The target is the VirK protein from Legionella.

Target sequence: MKKQLMSILALLSFSVHASELSTFAEVADAVVQGKQLSFVVSFKDCESENPPPNIKASFRPHALMLIANNRVTASDKHFTLDNLGNPTIEFVKYNIHADTRVEVQVDVMSAKDYHPVERHQINCQLGKSFQVFSNERQIT

Starting minibinder: SIDVNLDADSVAALADEFRRVLRERYGNVPVLISDDASEDTLRSLLRDLADKPERFDEILRAMGFSPGSAGRDNSEAADRFVLIIED

Predicted complex (target, then binder):
Amino acid sequence: MKKQLMSILALLSFSVHASELSTFAEVADAVVQGKQLSFVVSFKDCESENPPPNIKASFRPHALMLIANNRVTASDKHFTLDNLGNPTIEFVKYNIHADTRVEVQVDVMSAKDYHPVERHQINCQLGKSFQVFSNERQIT
Amino acid sequence: SIDVNLDADSVAALADEFRRVLRERYGNVPVLISDDASEDTLRSLLRDLADKPERFDEILRAMGFSPGSAGRDNSEAADRFVLIIED
């Protein structure tokens, strides 16, 4: 309860002063400077094997890295359950390329024996369906 | 197999129904309904969620909200994520 309330309030507070970084150079510079970033994805405008619904998501990525001056990466790992209650591990990787392609890769495996369960890739475009914002904490 | 109420007659009522269905399937997913969101958009999303939940599963799972996780503590993901509905 307390963490969720604080998270909701913090997200609302940050939207007032977010600056969009629409080029790879801007994103790469922000990562090198250690700035806090938010990703906003318009999923209906991305490509995937299953047509995505008309929703957007805003989130703060983890593990931002600049690789070889041509790719910004972020990743997340989730331990969770599938629809049948079986334990799974989910790896999520974001690749923002200098040519503005953005790949969102999800690999799901069994937490019991690590066999692959499923793999998804969502392909988006920096400055279009995949927007990056630098969050300046202007609200106290 | 997801039961939804498409007969709600306002943006607020449809938004409440959308939040309820998401909570039942994925747990506490933070949702922001934009001022420009319409009843048609929310009905379409509710219909999609009822008929083709796998389309939502793929996205929400990537964000740390897996199907069947209702009642689990999703506070880590909820601190960093908001689902946005707009026209």
């Amino acid at each position: 309860m307390k963490k969720q309330l604080m998270s909701i309030l913090a997200l609302l507070s940050f939207s007032v002063h977010a600056s969009e970084l629409s080029t790879f150079a801007e994103v790469a510079d922000a990562v090198v400077q250690g700035k806090q970033l938010s990703f906003v994805v318009s999923f209906k405008d991305c490509e995937s094997e299953n047509p995505p619904p008309n929703i957007k998501a805003s989130f703060r990525p983890h593990a931002l890295m600049l690789i070889a001056n041509n790719r910004v990466t972020a990743s997340d790992k989730h331990f969770t359950l599938d629809n049948l209650g079986n334990p799974t591990i989910e790896f999520v990787k974001y690749n923002i390329h200098a040519d503005t392609r953005v790949e969102v890769q999800v690999d799901v495996m069994s937490a019991k024996d690590y066999h692959p369960v499923e793999r998804h890739q969502i392909n988006c475009q920096l400055g279009k369906s995949f927007q990056v914002f630098s969050n300046e904490r202007q609200i106290t | 197999s997801i039961d939804v109420n498409l007969d709600a007659d306002s943006v607020a009522a449809l938004a409440d129904e959308f939040r309820r269905v998401l909570r039942e399937r994925y747990g506490n997913v933070p949702v922001l309904i934009s001022d420009d969101a319409s009843e048609d958009t929310l009905r379409s999303l509710l219909r999609d969620l009822a008929d083709k939940p796998e389309r939502f599963d793929e996205i929400l799972r990537a964000m740390g909200f897996s199907p069947g996780s209702a009642g689990r503590d999703n506070s880590e993901a909820a601190d960093r994520f908001v689902l946005i509905i707009e026209d």

Nothing here was measured in a lab: the structures and the effect of every edit are computed predictions.

## Design 1: L45M

With L45M, the design was expected to be a weaker binder than the starting one. L45, in the binder's second helix, rested against target N54 and I55. Methionine kept only I55, and binder R72 also lost its contact with target L81. Branched leucine probably filled this spot better than a slimmer, more flexible chain.

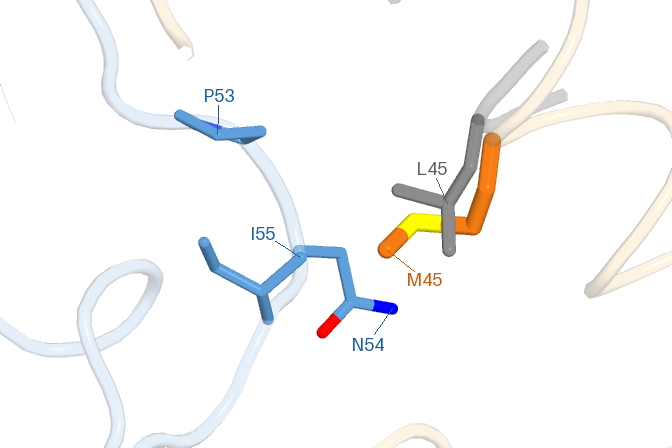
L45M beside target P53, N54 and I55, with the old side chain in gray, the new one in orange and target residues in blue. Here and below, any dashes link polar atoms that lie close in one sampled model; a bond that most other predictions lack is treated as absent in the text.

## Design 2: E76S

E76S, in the binder's fourth helix, gave a weaker predicted binder. The glutamate only grazed target H62, and serine made no lasting contact. Elsewhere, binder A62, S66 and R80 lost contacts with target H78, T80 and R60, respectively. Serine favors helices less than glutamate does, so it may have unsettled this stretch.

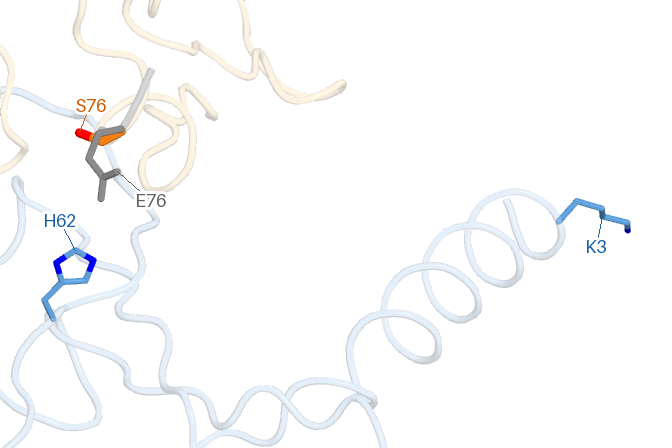
E76S with target K3 and H62.

## Design 3: D79Y

The D79Y design was expected to bind more weakly. D79, also in the fourth helix, hydrogen-bonded through its backbone to target R60, whereas tyrosine hardly reached that residue. Binder R80 stopped leaning on R60 too, and binder A62 lost its bond to target H78. A small acid probably suited the neighborhood of this arginine better than a bulky ring.

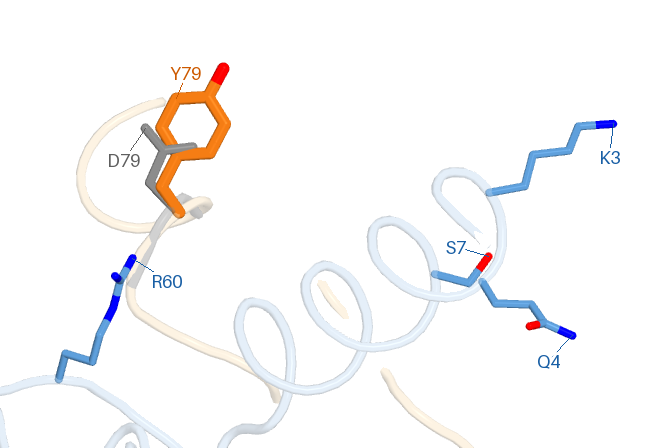
D79Y with target K3, Q4, S7 and R60.

## Design 4: V82R

V82R left predicted binding about the same, so it was not kept. Valine, in the binder's second strand, lay against target S58 and paired with it backbone to backbone. Arginine lost the side-chain contact but kept the pairing, which suggests the backbone mattered most here.

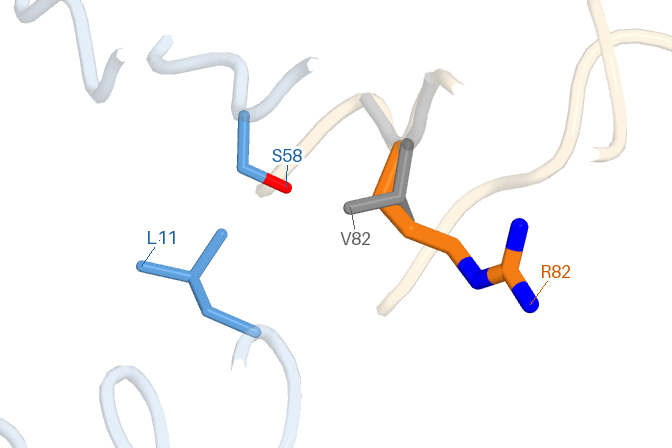
V82R with target L11 and S58.

## Design 5: R55S

The design carrying R55S was expected to bind about as well as the starting one. R55, in the binder's third helix, lay against target P51 and P53 and hydrogen-bonded to the P51 backbone. Serine preserved that bond without covering the prolines, so the long side chain appeared dispensable.

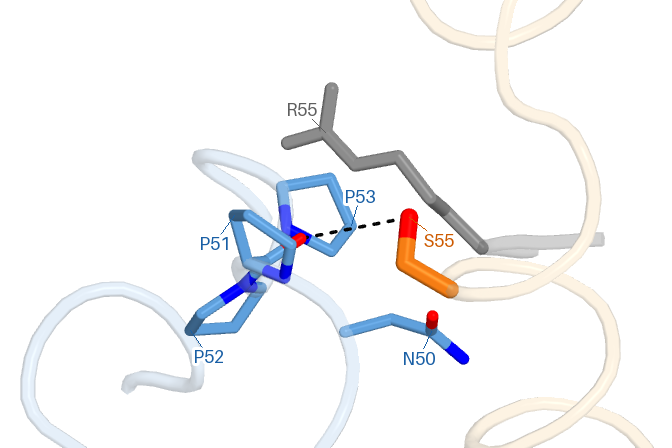
R55S with target N50, P51, P52 and P53.

## Design 6: F56L

F56L produced what was expected to be a weaker binder. The ring of F56, in the binder's third helix, covered target P53 and I55, while leucine merely brushed I55. Leucine is also hydrophobic, but it was apparently too small to span this nonpolar patch.

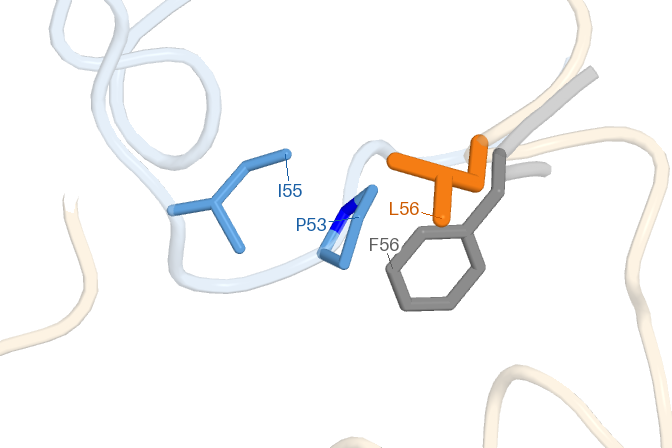
F56L with target P53 and I55.

## Design 7: R25I

Predicted binding weakened with R25I. Neither arginine nor isoleucine at this position in the binder's first helix touched the target consistently, so the contacts did not explain the result.

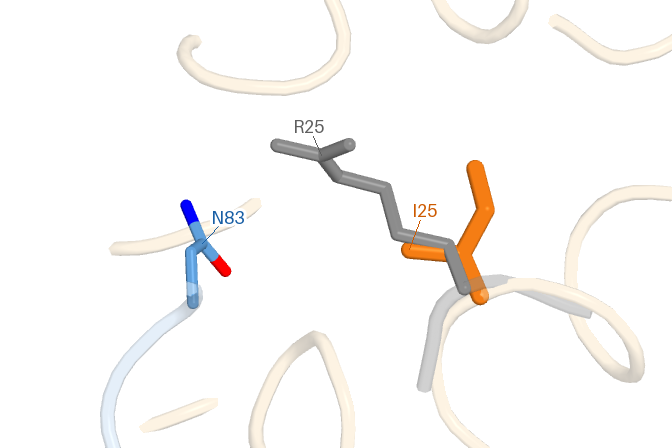
R25I with target N83.

## Design 8: V82L

With V82L, the design was expected to be neither a stronger nor a weaker binder. Like arginine, leucine gave up valine's side-chain contact with target S58 and retained the backbone pairing. That fits the way strands join, through main-chain hydrogen bonds that many different residues can supply.

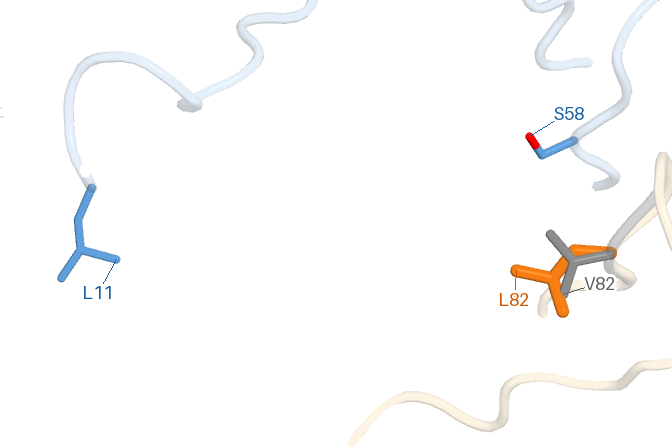
V82L with target L11 and S58.

## Design 9: F81N

F81N was expected to make a stronger binder, and this became the best design so far. F81, in the binder's second strand, sat against target A57 and F59. Asparagine stayed against F59 and added a hydrogen bond to the backbone of target R60, something a phenyl ring cannot do.

Around it, binder M63 took up contact with target A57, binder R61 reached target V106, and binder D79 formed a salt bridge with target R60, although binder A62 lost its bond to target H78. The small amide probably supplied a polar anchor while leaving room for its neighbors to settle.

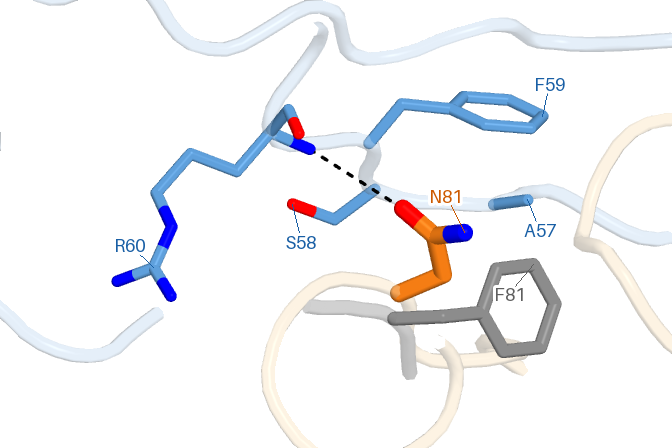
F81N with target A57, S58, F59 and R60.

## Design 10: R80H

Added to the F81N design, R80H was expected to give a weaker binder. R80, at the end of the binder's fourth helix, lay against target R60 and H62 and formed a salt bridge with target D76. Histidine kept the backbone pairing and side-chain contact with R60, but lost H62, D76 and a further hydrogen bond to the R60 backbone. The bridge from binder D79 to R60 also went. Shorter and mostly uncharged, histidine likely could not replace arginine's reach and charge.

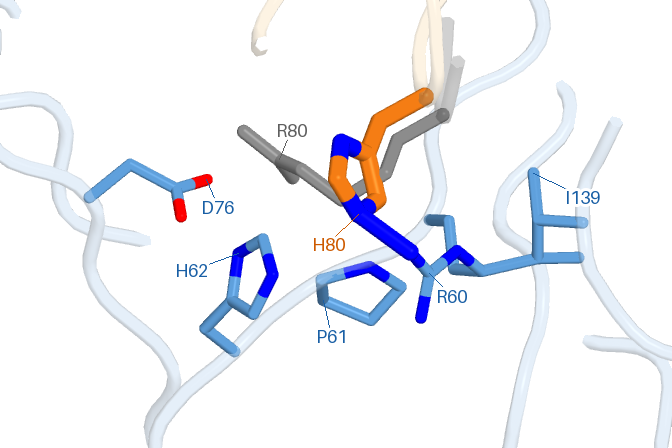
R80H with target R60, P61, H62, D76 and I139.

## Design 11: N81Q

A weaker binder was expected from N81Q. Glutamine still touched target F59 but missed asparagine's hydrogen bond to the target R60 backbone. Binder R80 gained a bond to target H62, yet the salt bridges to target R60 and D76 disappeared, as did the contact between binder R61 and target V106. Both side chains end in an amide, so the extra methylene probably put that group out of position.

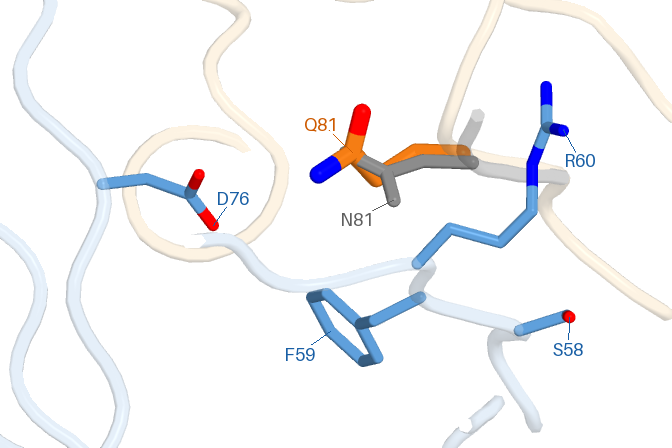
N81Q with target S58, F59, R60 and D76.

## Design 12: R72E

R72E was expected to bind about as well as the best design so far and was not carried forward. In this binder loop, arginine only skimmed target T80 and L81. Glutamate settled against both, hydrogen-bonding to T80 and to the L81 backbone. The contacts did not reveal why these additions brought no predicted gain.

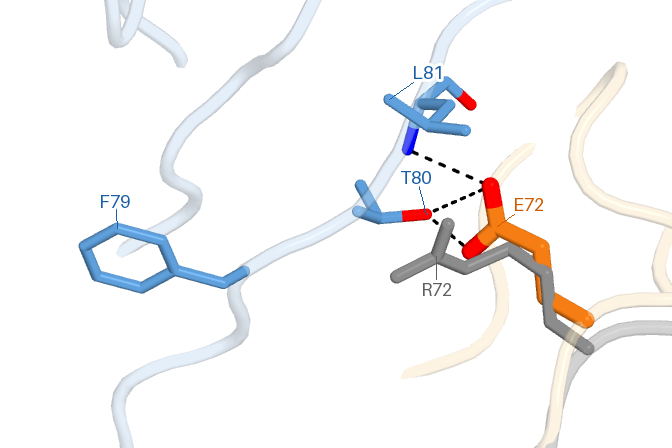
R72E with target F79, T80 and L81.

## Design 13: E58L

Expected binding was essentially unchanged by E58L. Glutamate, in the binder's third helix, rested on target H120, and leucine touched both H120 and V106. The negative charge seemed unnecessary, and extra nonpolar contact alone offered no clear advantage.

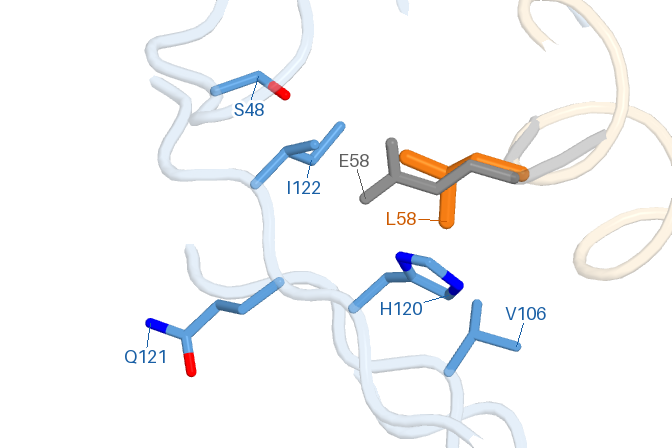
E58L with target S48, V106, H120, Q121 and I122.

## Design 14: E58P

With E58P, the design was expected to be a stronger binder, and it took over as the best design so far, with F81N retained. Proline touched target H120 just as glutamate had, so the contacts did not account for the gain. Because leucine had removed the charge without benefit, proline's rigid ring is a more plausible cause, perhaps by setting the local shape of the helix.

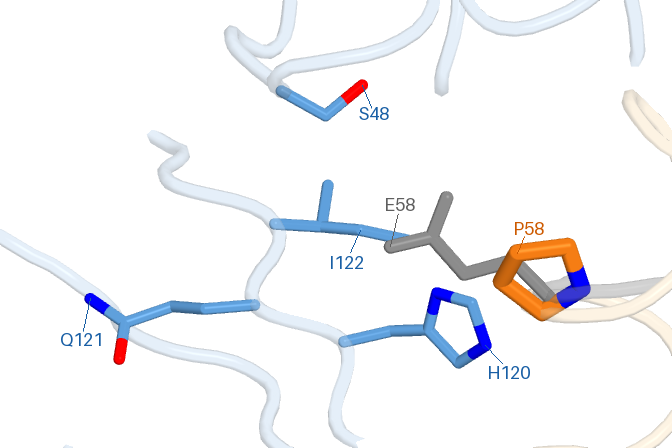
E58P with target S48, H120, Q121 and I122.

## Design 15: G68H

G68H made no appreciable difference to predicted binding relative to the E58P/F81N design. The glycine, in a binder loop, hydrogen-bonded through its backbone to target N83. Histidine leaned against N83 instead, apparently an even trade, and glycine stayed.

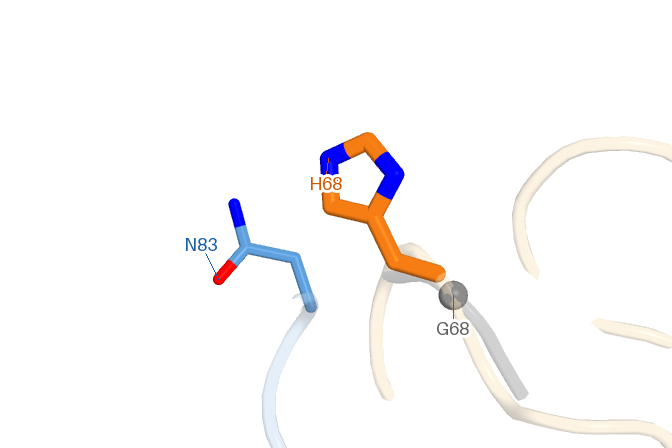
G68H with target N83.

## Design 16: E86N

The E86N design was expected to be a comparable binder to the best design so far. E86, near the binder's C-terminus, lay along target K56 and formed a salt bridge with it. Asparagine kept the contact without the charge pairing, suggesting that this bridge contributed little.

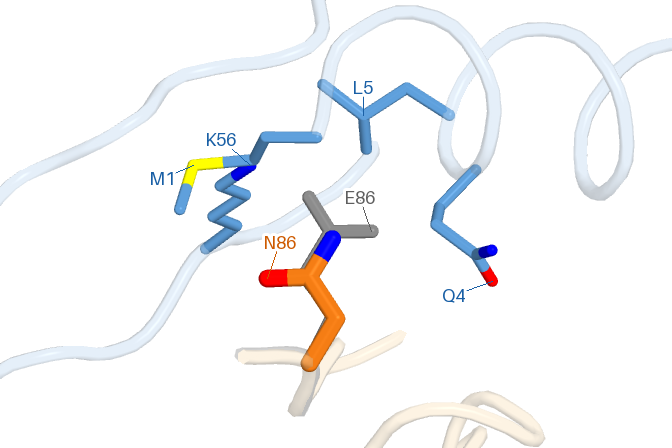
E86N with target M1, Q4, L5 and K56.

## Design 17: N81F

N81F, which restored the original residue with P58 now in place, was expected to yield a weaker binder. Phenylalanine touched target F59 but lost the hydrogen bond to the target R60 backbone. Binder A62 gained a backbone bond to target Y94, while both it and binder M63 came away from F59, and binder R72 left target L81. The ring may have crowded its neighbors, and asparagine was thus favored with either glutamate or proline at binder position 58.

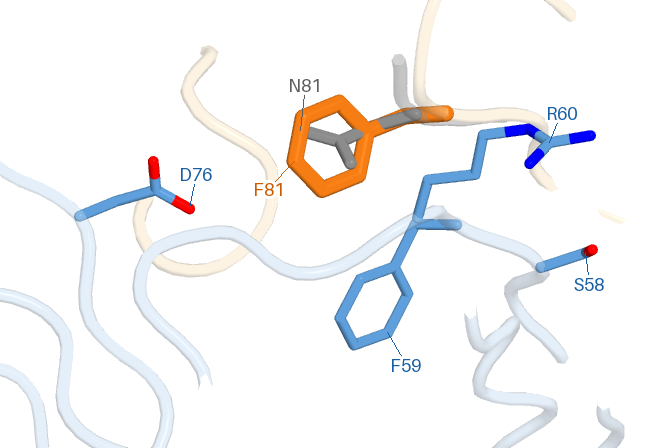
N81F with target S58, F59, R60 and D76.

## Design 18: F56W

With F56W, expected binding held about level, and the edit was not kept. Tryptophan covered target P53 and I55 as phenylalanine did. Together with the leucine result, this suggested that the patch needed a broad ring but offered nothing more for a larger one.

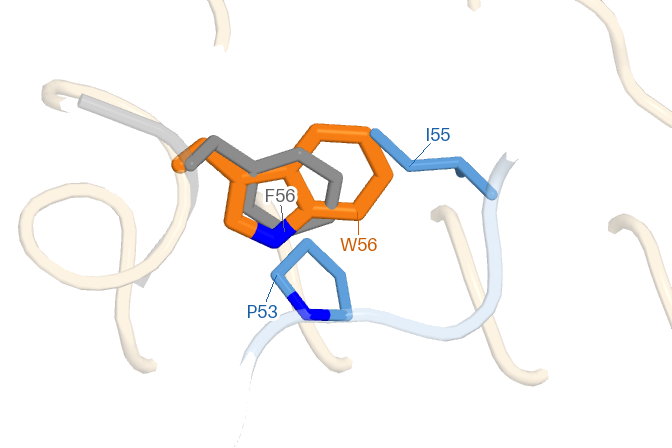
F56W with target P53 and I55.

## What the predictions favor

The best design overall carried E58P/F81N. It was expected to be a far stronger binder than the starting design, and its interface was modelled with confidence.

Final sequence: SIDVNLDADSVAALADEFRRVLRERYGNVPVLISDDASEDTLRSLLRDLADKPERFDPILRAMGFSPGSAGRDNSEAADRNVLIIED

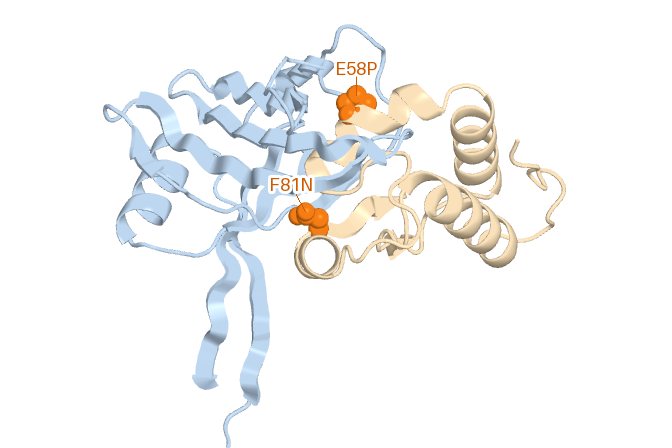
The final complex, with the target in pale blue, the binder in pale orange and the side chains that differ from the start as orange spheres.

The predictions favored a binder that paired its backbone with the target strand, using binder R80, V82 and I84 against target R60, S58 and K56. Along this edge, position 81 wanted asparagine's short amide, position 80 the long, charged arginine, and position 79 aspartate over tyrosine.

Next to the strand, the target's nonpolar surface called for well-fitted hydrophobic side chains: leucine at binder position 45 against target N54 and I55, and a large aromatic at 56 over target P53 and I55. Proline was preferred at binder position 58, beside target H120. Binder I59, A62, M63 and L83 covered more nonpolar surface, and binder R61 formed salt bridges with target E90 and E118, though none of these was tested by an edit.

Binder positions 55, 68, 72, 82 and 86 tolerated the substitutions tried, with no predicted gain. The changes to avoid were methionine at 45, leucine at 56, tyrosine at 79, histidine at 80, and glutamine or phenylalanine at 81. R25I and E76S also weakened predicted binding, so even binder residues with little or no target contact were not automatically free to change.